# Mutating a minibinder against ribosome association toxin RatA

The target is ribosome association toxin RatA from Pseudomonadota, or possibly one domain of it.

Target sequence: MLLHKNLTIKASPQQVFDYWADFRHFQKFIPIIERIDILDDRRSRWIIHAPLSHRVTFESLITTFEPGKNLVWESRHADGFARGDLRLTESGENTHVELDFEYTLHRGWMRNIAQLVSHFGFPSLAFDHGLARIKEEIEKGNL

Starting binder sequence: DFYEEMGFSPSMARLFRLLESGRPTDAELEELIRDFREDGLFPALAAFFRRKGVRSPEEVVAFLRRIAEEIEAD

Computed backbone of the complex, before any changes:
């Protein structure tokens, strides 16, 4: 599954990057995220409640850390893989954000469910909602 | 409700709850199909199942039961 999103945020690339690099912000806006614990400067532990009552704990590793420009993180689990790639460019006084999110589910029934929800516009719609909330929070802090 | 908080329609939320039960009845699955019709989402659901090669109500029920059984076995 591949999701490609872009948006403009009324803040500097450094402000956007710093907010996004602290993953704990996501637990406030993304309903499937129960908790994110920061383990060190590159590692975090994520606890999520996936659809169909699956509670999953996994570690995420930041593999690219270029302040104000590019943040890449990856997560691996027995049941799947996920990767996020955030790219920032200056757009006048604002930041143009490009986000790629990729995930793979290893079990057949999980893939069937993911295909069903994608057919009805999820997770793309859930991402849009979360991105709008993140944009609002970053821009609010810039006032 | 978890599914409503994620923004799923009532019919989609019911689908997930039936799959979690592991043993949905024919009557529950028929009611689910009615929910999709009342929500206006049945054409989209039917299109999804057609792409899976599932063309009749009986085949939809069988497909959903198989998924529920696979979830329960995990």

All structures and binding outcomes here are computed predictions, untested by experiment.

## Trial 1: F2Y, Y3W, F36K and F48Y

Together, F2Y, Y3W, F36K and F48Y are predicted to weaken binding greatly. In the starting binder, F2 rests against target I32, H49 and A50, Y3 against P51, F36 against F120, and F48 against Q115, L116 and H119. The variant has no reliable pose. A charged lysine beside target F120 is one plausible cause, but no mutation is isolated.

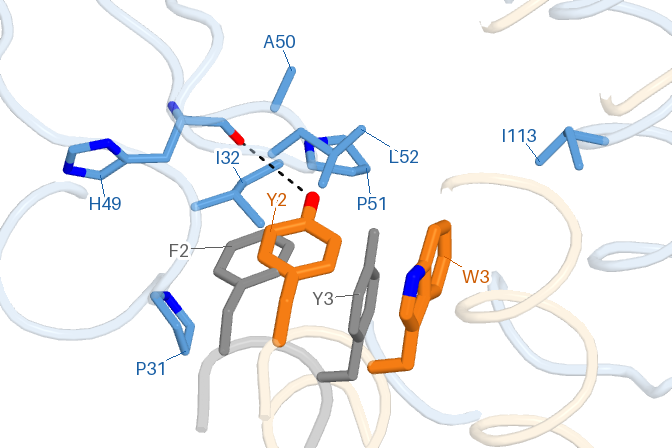
F2Y and Y3W near target I32, H49, A50 and P51, with old side chains gray, new ones orange and target residues blue. Throughout, dashed lines are the polar contacts of just the one model drawn; the text goes by what most predictions agree on, which may be fewer bonds.

## Trial 2: E20K

Computed binding goes down with E20K. The binder's helix 2 glutamate lies against target L52 and hydrogen-bonds to both the backbone and side chain of S53. Lysine only grazes these residues. It cannot accept hydrogen bonds, which probably explains the loss.

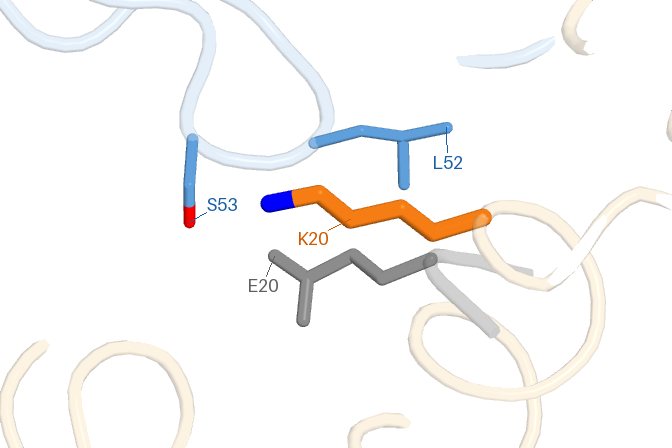
E20K beside target L52 and S53.

## Trial 3: F2W, G7V, E20V and D74Q

The combination of F2W, G7V, E20V and D74Q is predicted to be severely damaging, and no dependable pose emerges. Valine cannot reproduce binder E20's hydrogen bonds, and neutral glutamine cannot maintain the terminal D74's salt bridge with target R107. The added bulk at binder positions 2 and 7 could also contribute.

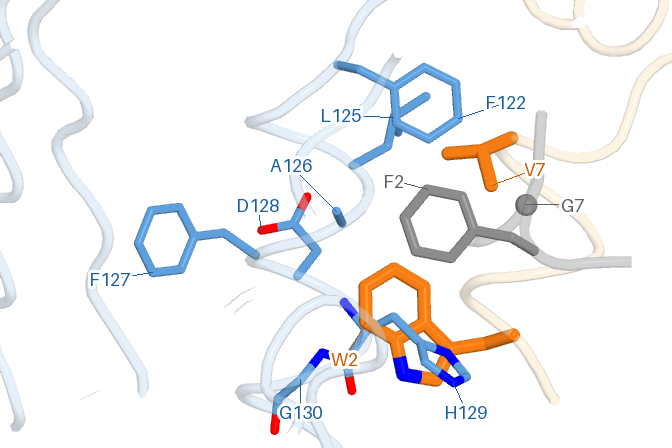
F2W and G7V laid onto the earlier design's pose, with target F122 and L125 through G130.

## Trial 4: E20L

E20L is expected to give a weaker binder. Leucine still meets target L52, but the hydrogen bonds to S53 disappear, as does the one from binder Y3 to the target's L52 backbone. Nonpolar contact alone seems insufficient at this position.

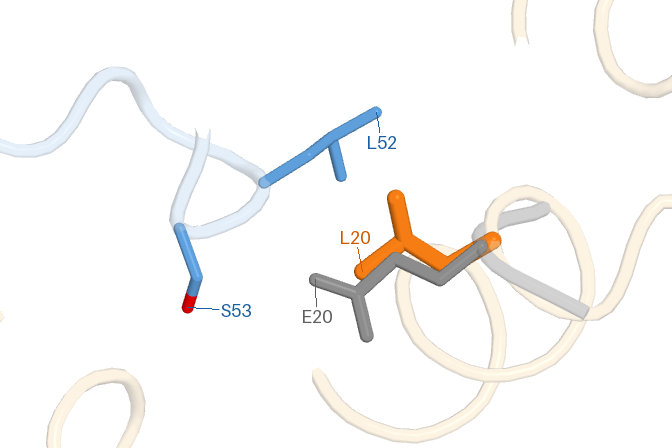
E20L with target L52 and S53.

## Trial 5: L19A

On its own, L19A is predicted to diminish binding sharply. Binder L19, in helix 2, sits against target L52, and with alanine the complex cannot be modelled with confidence. The leucine probably completes a hydrophobic seat for that target residue, and may also support the binder's fold.

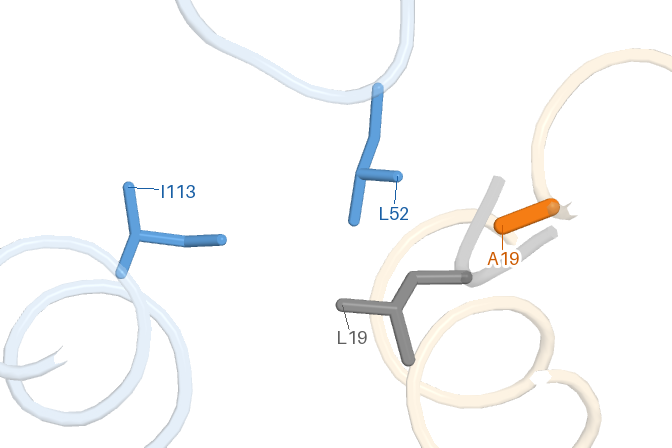
L19A near target L52 and I113.

## Trial 6: L41F

L41F is predicted to weaken binding. The helix 4 leucine only brushes target F120, whereas phenylalanine makes firm contact. However, binder F36 loses its hold on F120, and binder A44 loses its backbone hydrogen bond to target H119. The larger ring appears to compete with its neighbours.

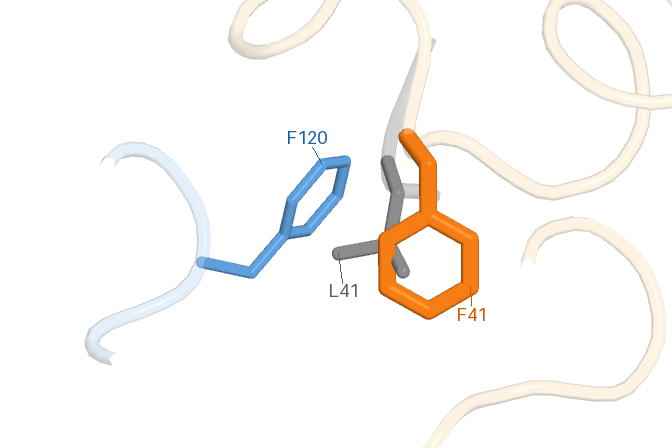
L41F beside target F120.

## Trial 7: M12L, F16L, E20W and D74L

Computed binding falls steeply with M12L, F16L, E20W and D74L, leaving no credible pose. Originally, binder M12 touches target L116 and F120, while binder F16 touches L52 and V117. The set reshapes this hydrophobic centre and removes the carboxylates that bind target S53 and R107, so the cause cannot be narrowed down.

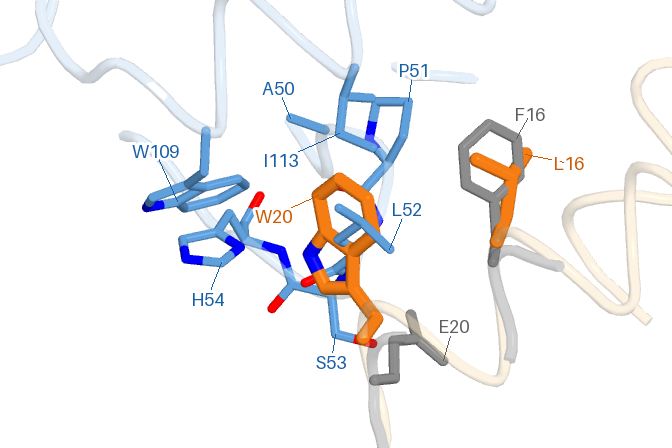
E20W and F16L laid onto the earlier design's pose, with target A50 through H54, W109 and I113.

## Trial 8: F8R, M12S, F36N and A44Q

A far weaker binder is expected from F8R, M12S, F36N and A44Q, and its placement is uncertain. The binder's loop residue F8 normally covers target V117 and F122, and the other three positions surround target F120. Making them all polar or charged probably leaves this oily patch without a suitable partner.

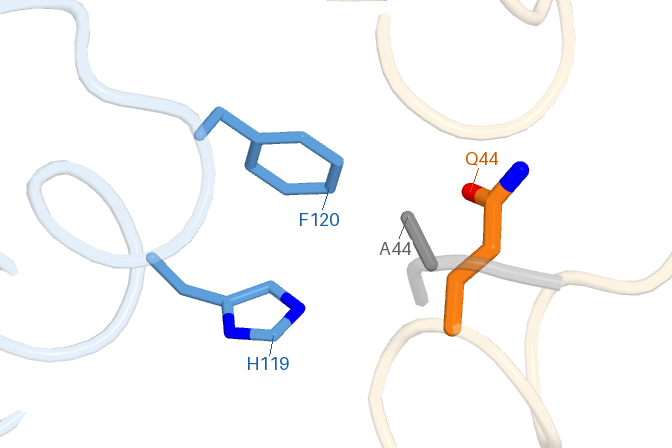
A44Q near target H119 and F120.

## Trial 9: F2H, Y3R, G7V and A44N

F2H, Y3R, G7V and A44N are jointly predicted to diminish binding. On the binder, H2 and V7 have no lasting target contact, and R3 meets target P31 and H49 instead of P51 and the L52 backbone. Binder N44 hydrogen-bonds to the backbone of target H119, but this may not offset the lost aromatic packing of helix 1.

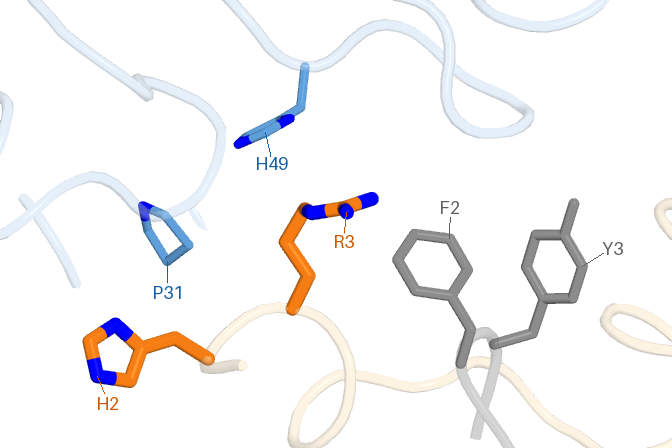
Y3R and F2H with target P31 and H49, the old binder laid onto the new pose.

## Trial 10: M12V, A47T, R51Y and E70Y

With M12V, A47T, R51Y and E70Y, computed binding drops drastically and no trustworthy pose remains. In the parent binder, A47 skims target H119, R51 hydrogen-bonds to it, and E70 rests on target W109. Valine may be too short to replace binder M12 against target F120, though the mutations' effects cannot be separated.

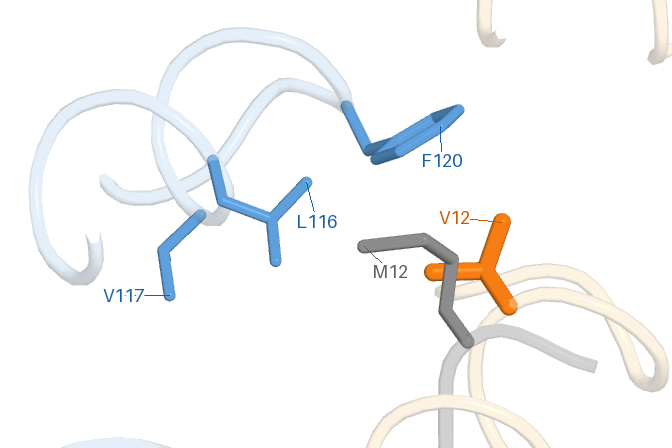
M12V near target L116, V117 and F120.

## Trial 11: M6E, M12I, A44S and D74N

The set M6E, M12I, A44S and D74N is predicted to be damaging. Binder position 6 leaves target I32 and P51 for P31 and H129, and binder I12 retains target F120 but not L116. Binder S44 hydrogen-bonds to target H119, while binder N74 lets go of R107 and W109. The new polar contacts apparently do not repay the lost packing and salt bridge.

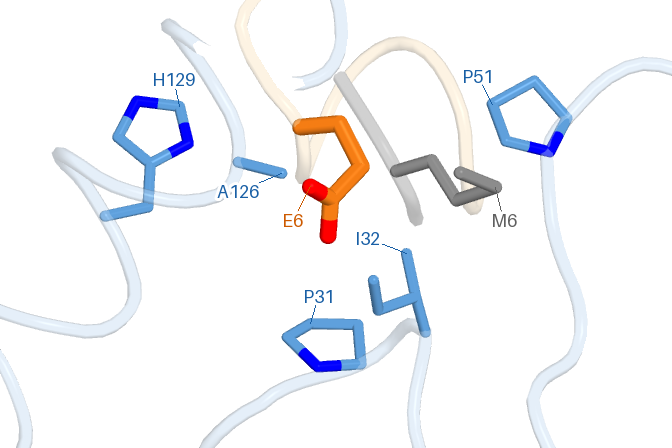
M6E with target P31, I32, P51, A126 and H129.

## Trial 12: I71A

Computed binding declines with I71A. The helix 5 isoleucine lies against target L52 and W109. Alanine still reaches both and adds a backbone hydrogen bond to target H54, but binder F2, Y3 and F36 lose contact with target A50, P51 and F120, respectively. The smaller side chain may let the binder settle less favorably.

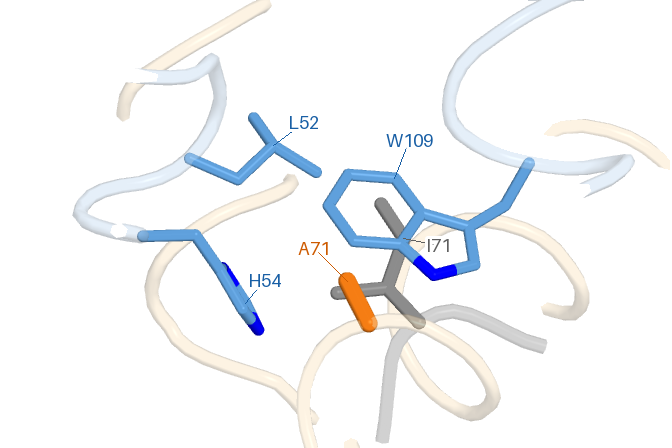
I71A with target L52, H54 and W109.

## Trial 13: M12E

M12E alone is predicted to weaken binding severely, with no convincing pose. Binder M12 lies against target L116 and F120, which offer a carboxylate no polar partner. The likely cost is that of burying a charge in a hydrophobic site.

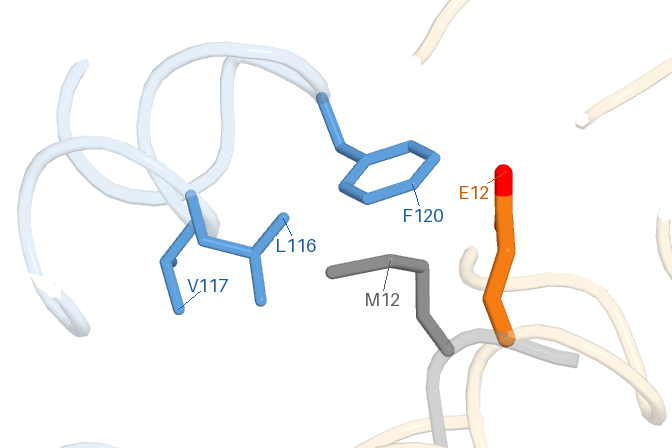
M12E near target L116, V117 and F120.

## Trial 14: K52T

K52T is expected to make a weaker binder. The helix 4 lysine hydrogen-bonds to target N112 and Q115, whereas threonine makes no persistent contact, presumably because it is too short. Binder M12 also slips off target L116.

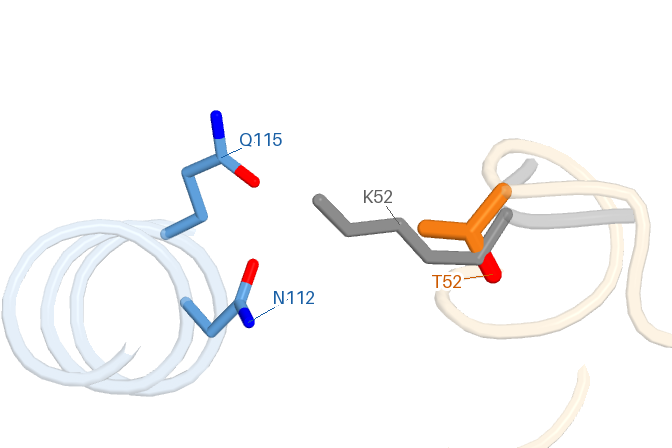
K52T with target N112 and Q115.

## Trial 15: M6L, E20I, F36H and A44G

M6L, E20I, F36H and A44G are predicted to diminish binding greatly, and the pose is unresolved. Leucine keeps binder position 6 nonpolar, but isoleucine cannot hydrogen-bond to target S53, and histidine and glycine offer target F120 less hydrophobic surface. No single mutation can be blamed.

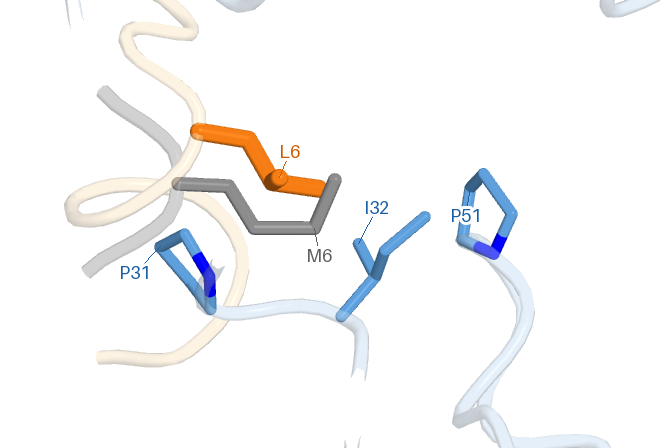
M6L near target P31, I32 and P51.

## Trial 16: R51E

R51E is predicted to strengthen binding, and it replaces the starting binder as the best design so far. Both side chains hydrogen-bond to target H119 from helix 4, but a carboxylate may suit the histidine better, especially if the ring carries some positive charge. Binder A44 trades its backbone hydrogen bond to H119 for packing, while binder M12 and L45 lose target L116 and F120, respectively. The contacts alone do not explain the gain.

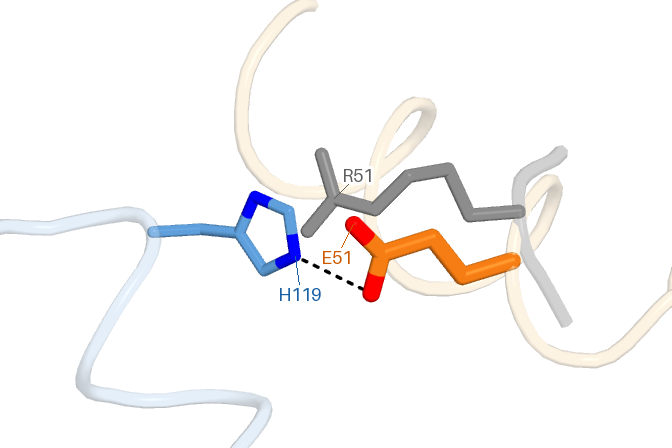
R51E beside target H119.

## Trial 17: F16W, A44M, F48L and D74L

Added to the R51E design, F16W, A44M, F48L and D74L are predicted to be highly damaging. Binder W16 extends beyond target L52 and V117 to P51, L116, F120 and G121, and the pose shifts. Binder M44 keeps target H119 and F120, but L48 gives up target N112 and L116, and L74 forfeits the salt bridge to target R107. The tryptophan's wider reach may come at the expense of the overall fit.

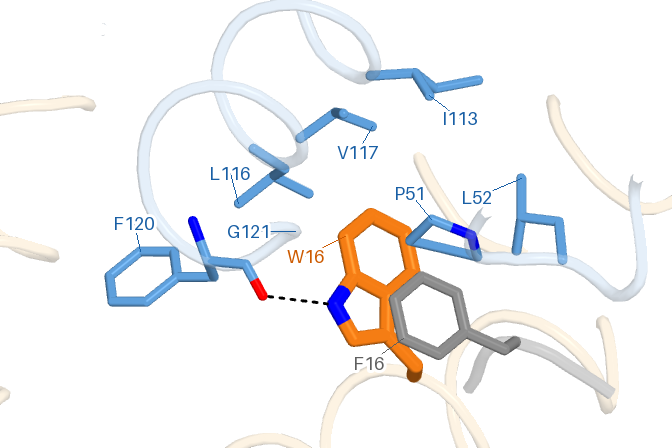
F16W with target P51, L52, I113, L116, V117, F120 and G121.

## Trial 18: Y3A, F8M, L15V and E20I

Relative to the R51E design, computed binding goes far down with Y3A, F8M, L15V and E20I, and no reliable pose is found. Binder L15 only grazed target L116. More probably, the loss reflects removing the binder's rings against target P51 and F122, along with its hydrogen bonds to the target's L52–S53 loop.

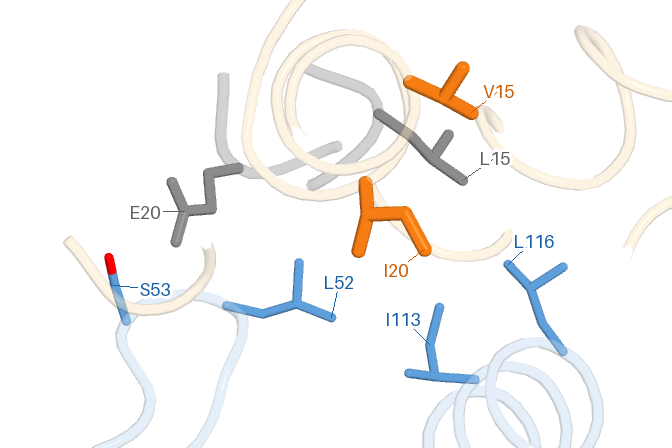
E20I and L15V laid onto the earlier design's pose, with target L52, S53, I113 and L116.

## Trial 19: E5R, M6L, I33L and A44P

E5R, M6L, I33L and A44P are predicted to boost binding over the R51E design, and all are kept. Binder L6 meets target P31 and I32, where methionine met I32 and P51. Binder P44 keeps alanine's contacts with target H119 and F120 and may stiffen this part of helix 4. Binder R5 and L33 have no stable target contact. Credit cannot be assigned to one mutation, and M6L also appeared in trial 15, where computed binding fell sharply.

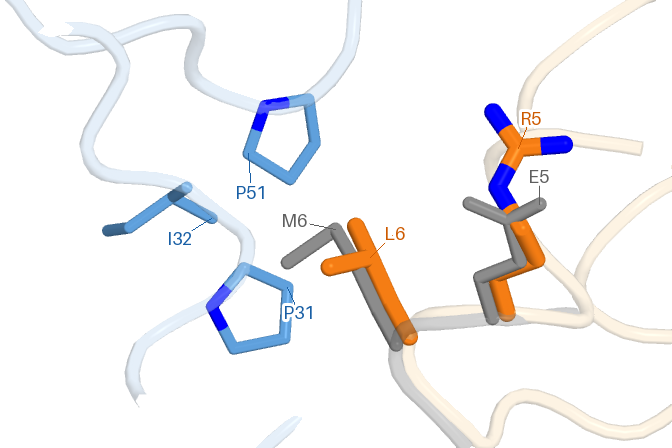
M6L and E5R near target P31, I32 and P51.

## What the predictions favor against RatA

The best design overall carries E5R, M6L, I33L, A44P and R51E. It has a confidently modelled interface and is expected to be a much stronger binder than the starting design.

Final binder sequence: DFYERLGFSPSMARLFRLLESGRPTDAELEELLRDFREDGLFPPLAAFFREKGVRSPEEVVAFLRRIAEEIEAD

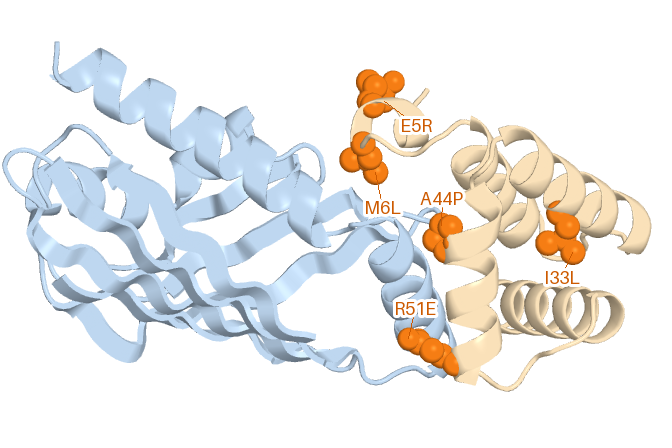
The final complex, with the target pale blue, the binder pale orange and side chains that differ from the start as orange spheres.

The predictions favor a hydrophobic centre. Binder F16, L19 and I71 surround target L52, and shortening either L19 or I71 to alanine lowers computed binding. Target F120 is met by binder M12, F36 and the compact P44. On weaker evidence from combined mutations, aromatic rings suit binder positions 2, 3, 8 and 48, and leucine fits position 6, against target P31 and I32.

Around that centre, the predictions favor polar side chains with the right reach: binder E20 for target S53, E51 for H119, and K52 for N112 and Q115. Binder D74 pairs with target R107, although it is never mutated alone.

The changes to avoid are a negative charge at binder position 12, lysine or a nonpolar residue at 20, a short side chain at 52, and a bulky ring at 41 that crowds the packing around target F120. An added contact is a poor guide when it displaces existing ones.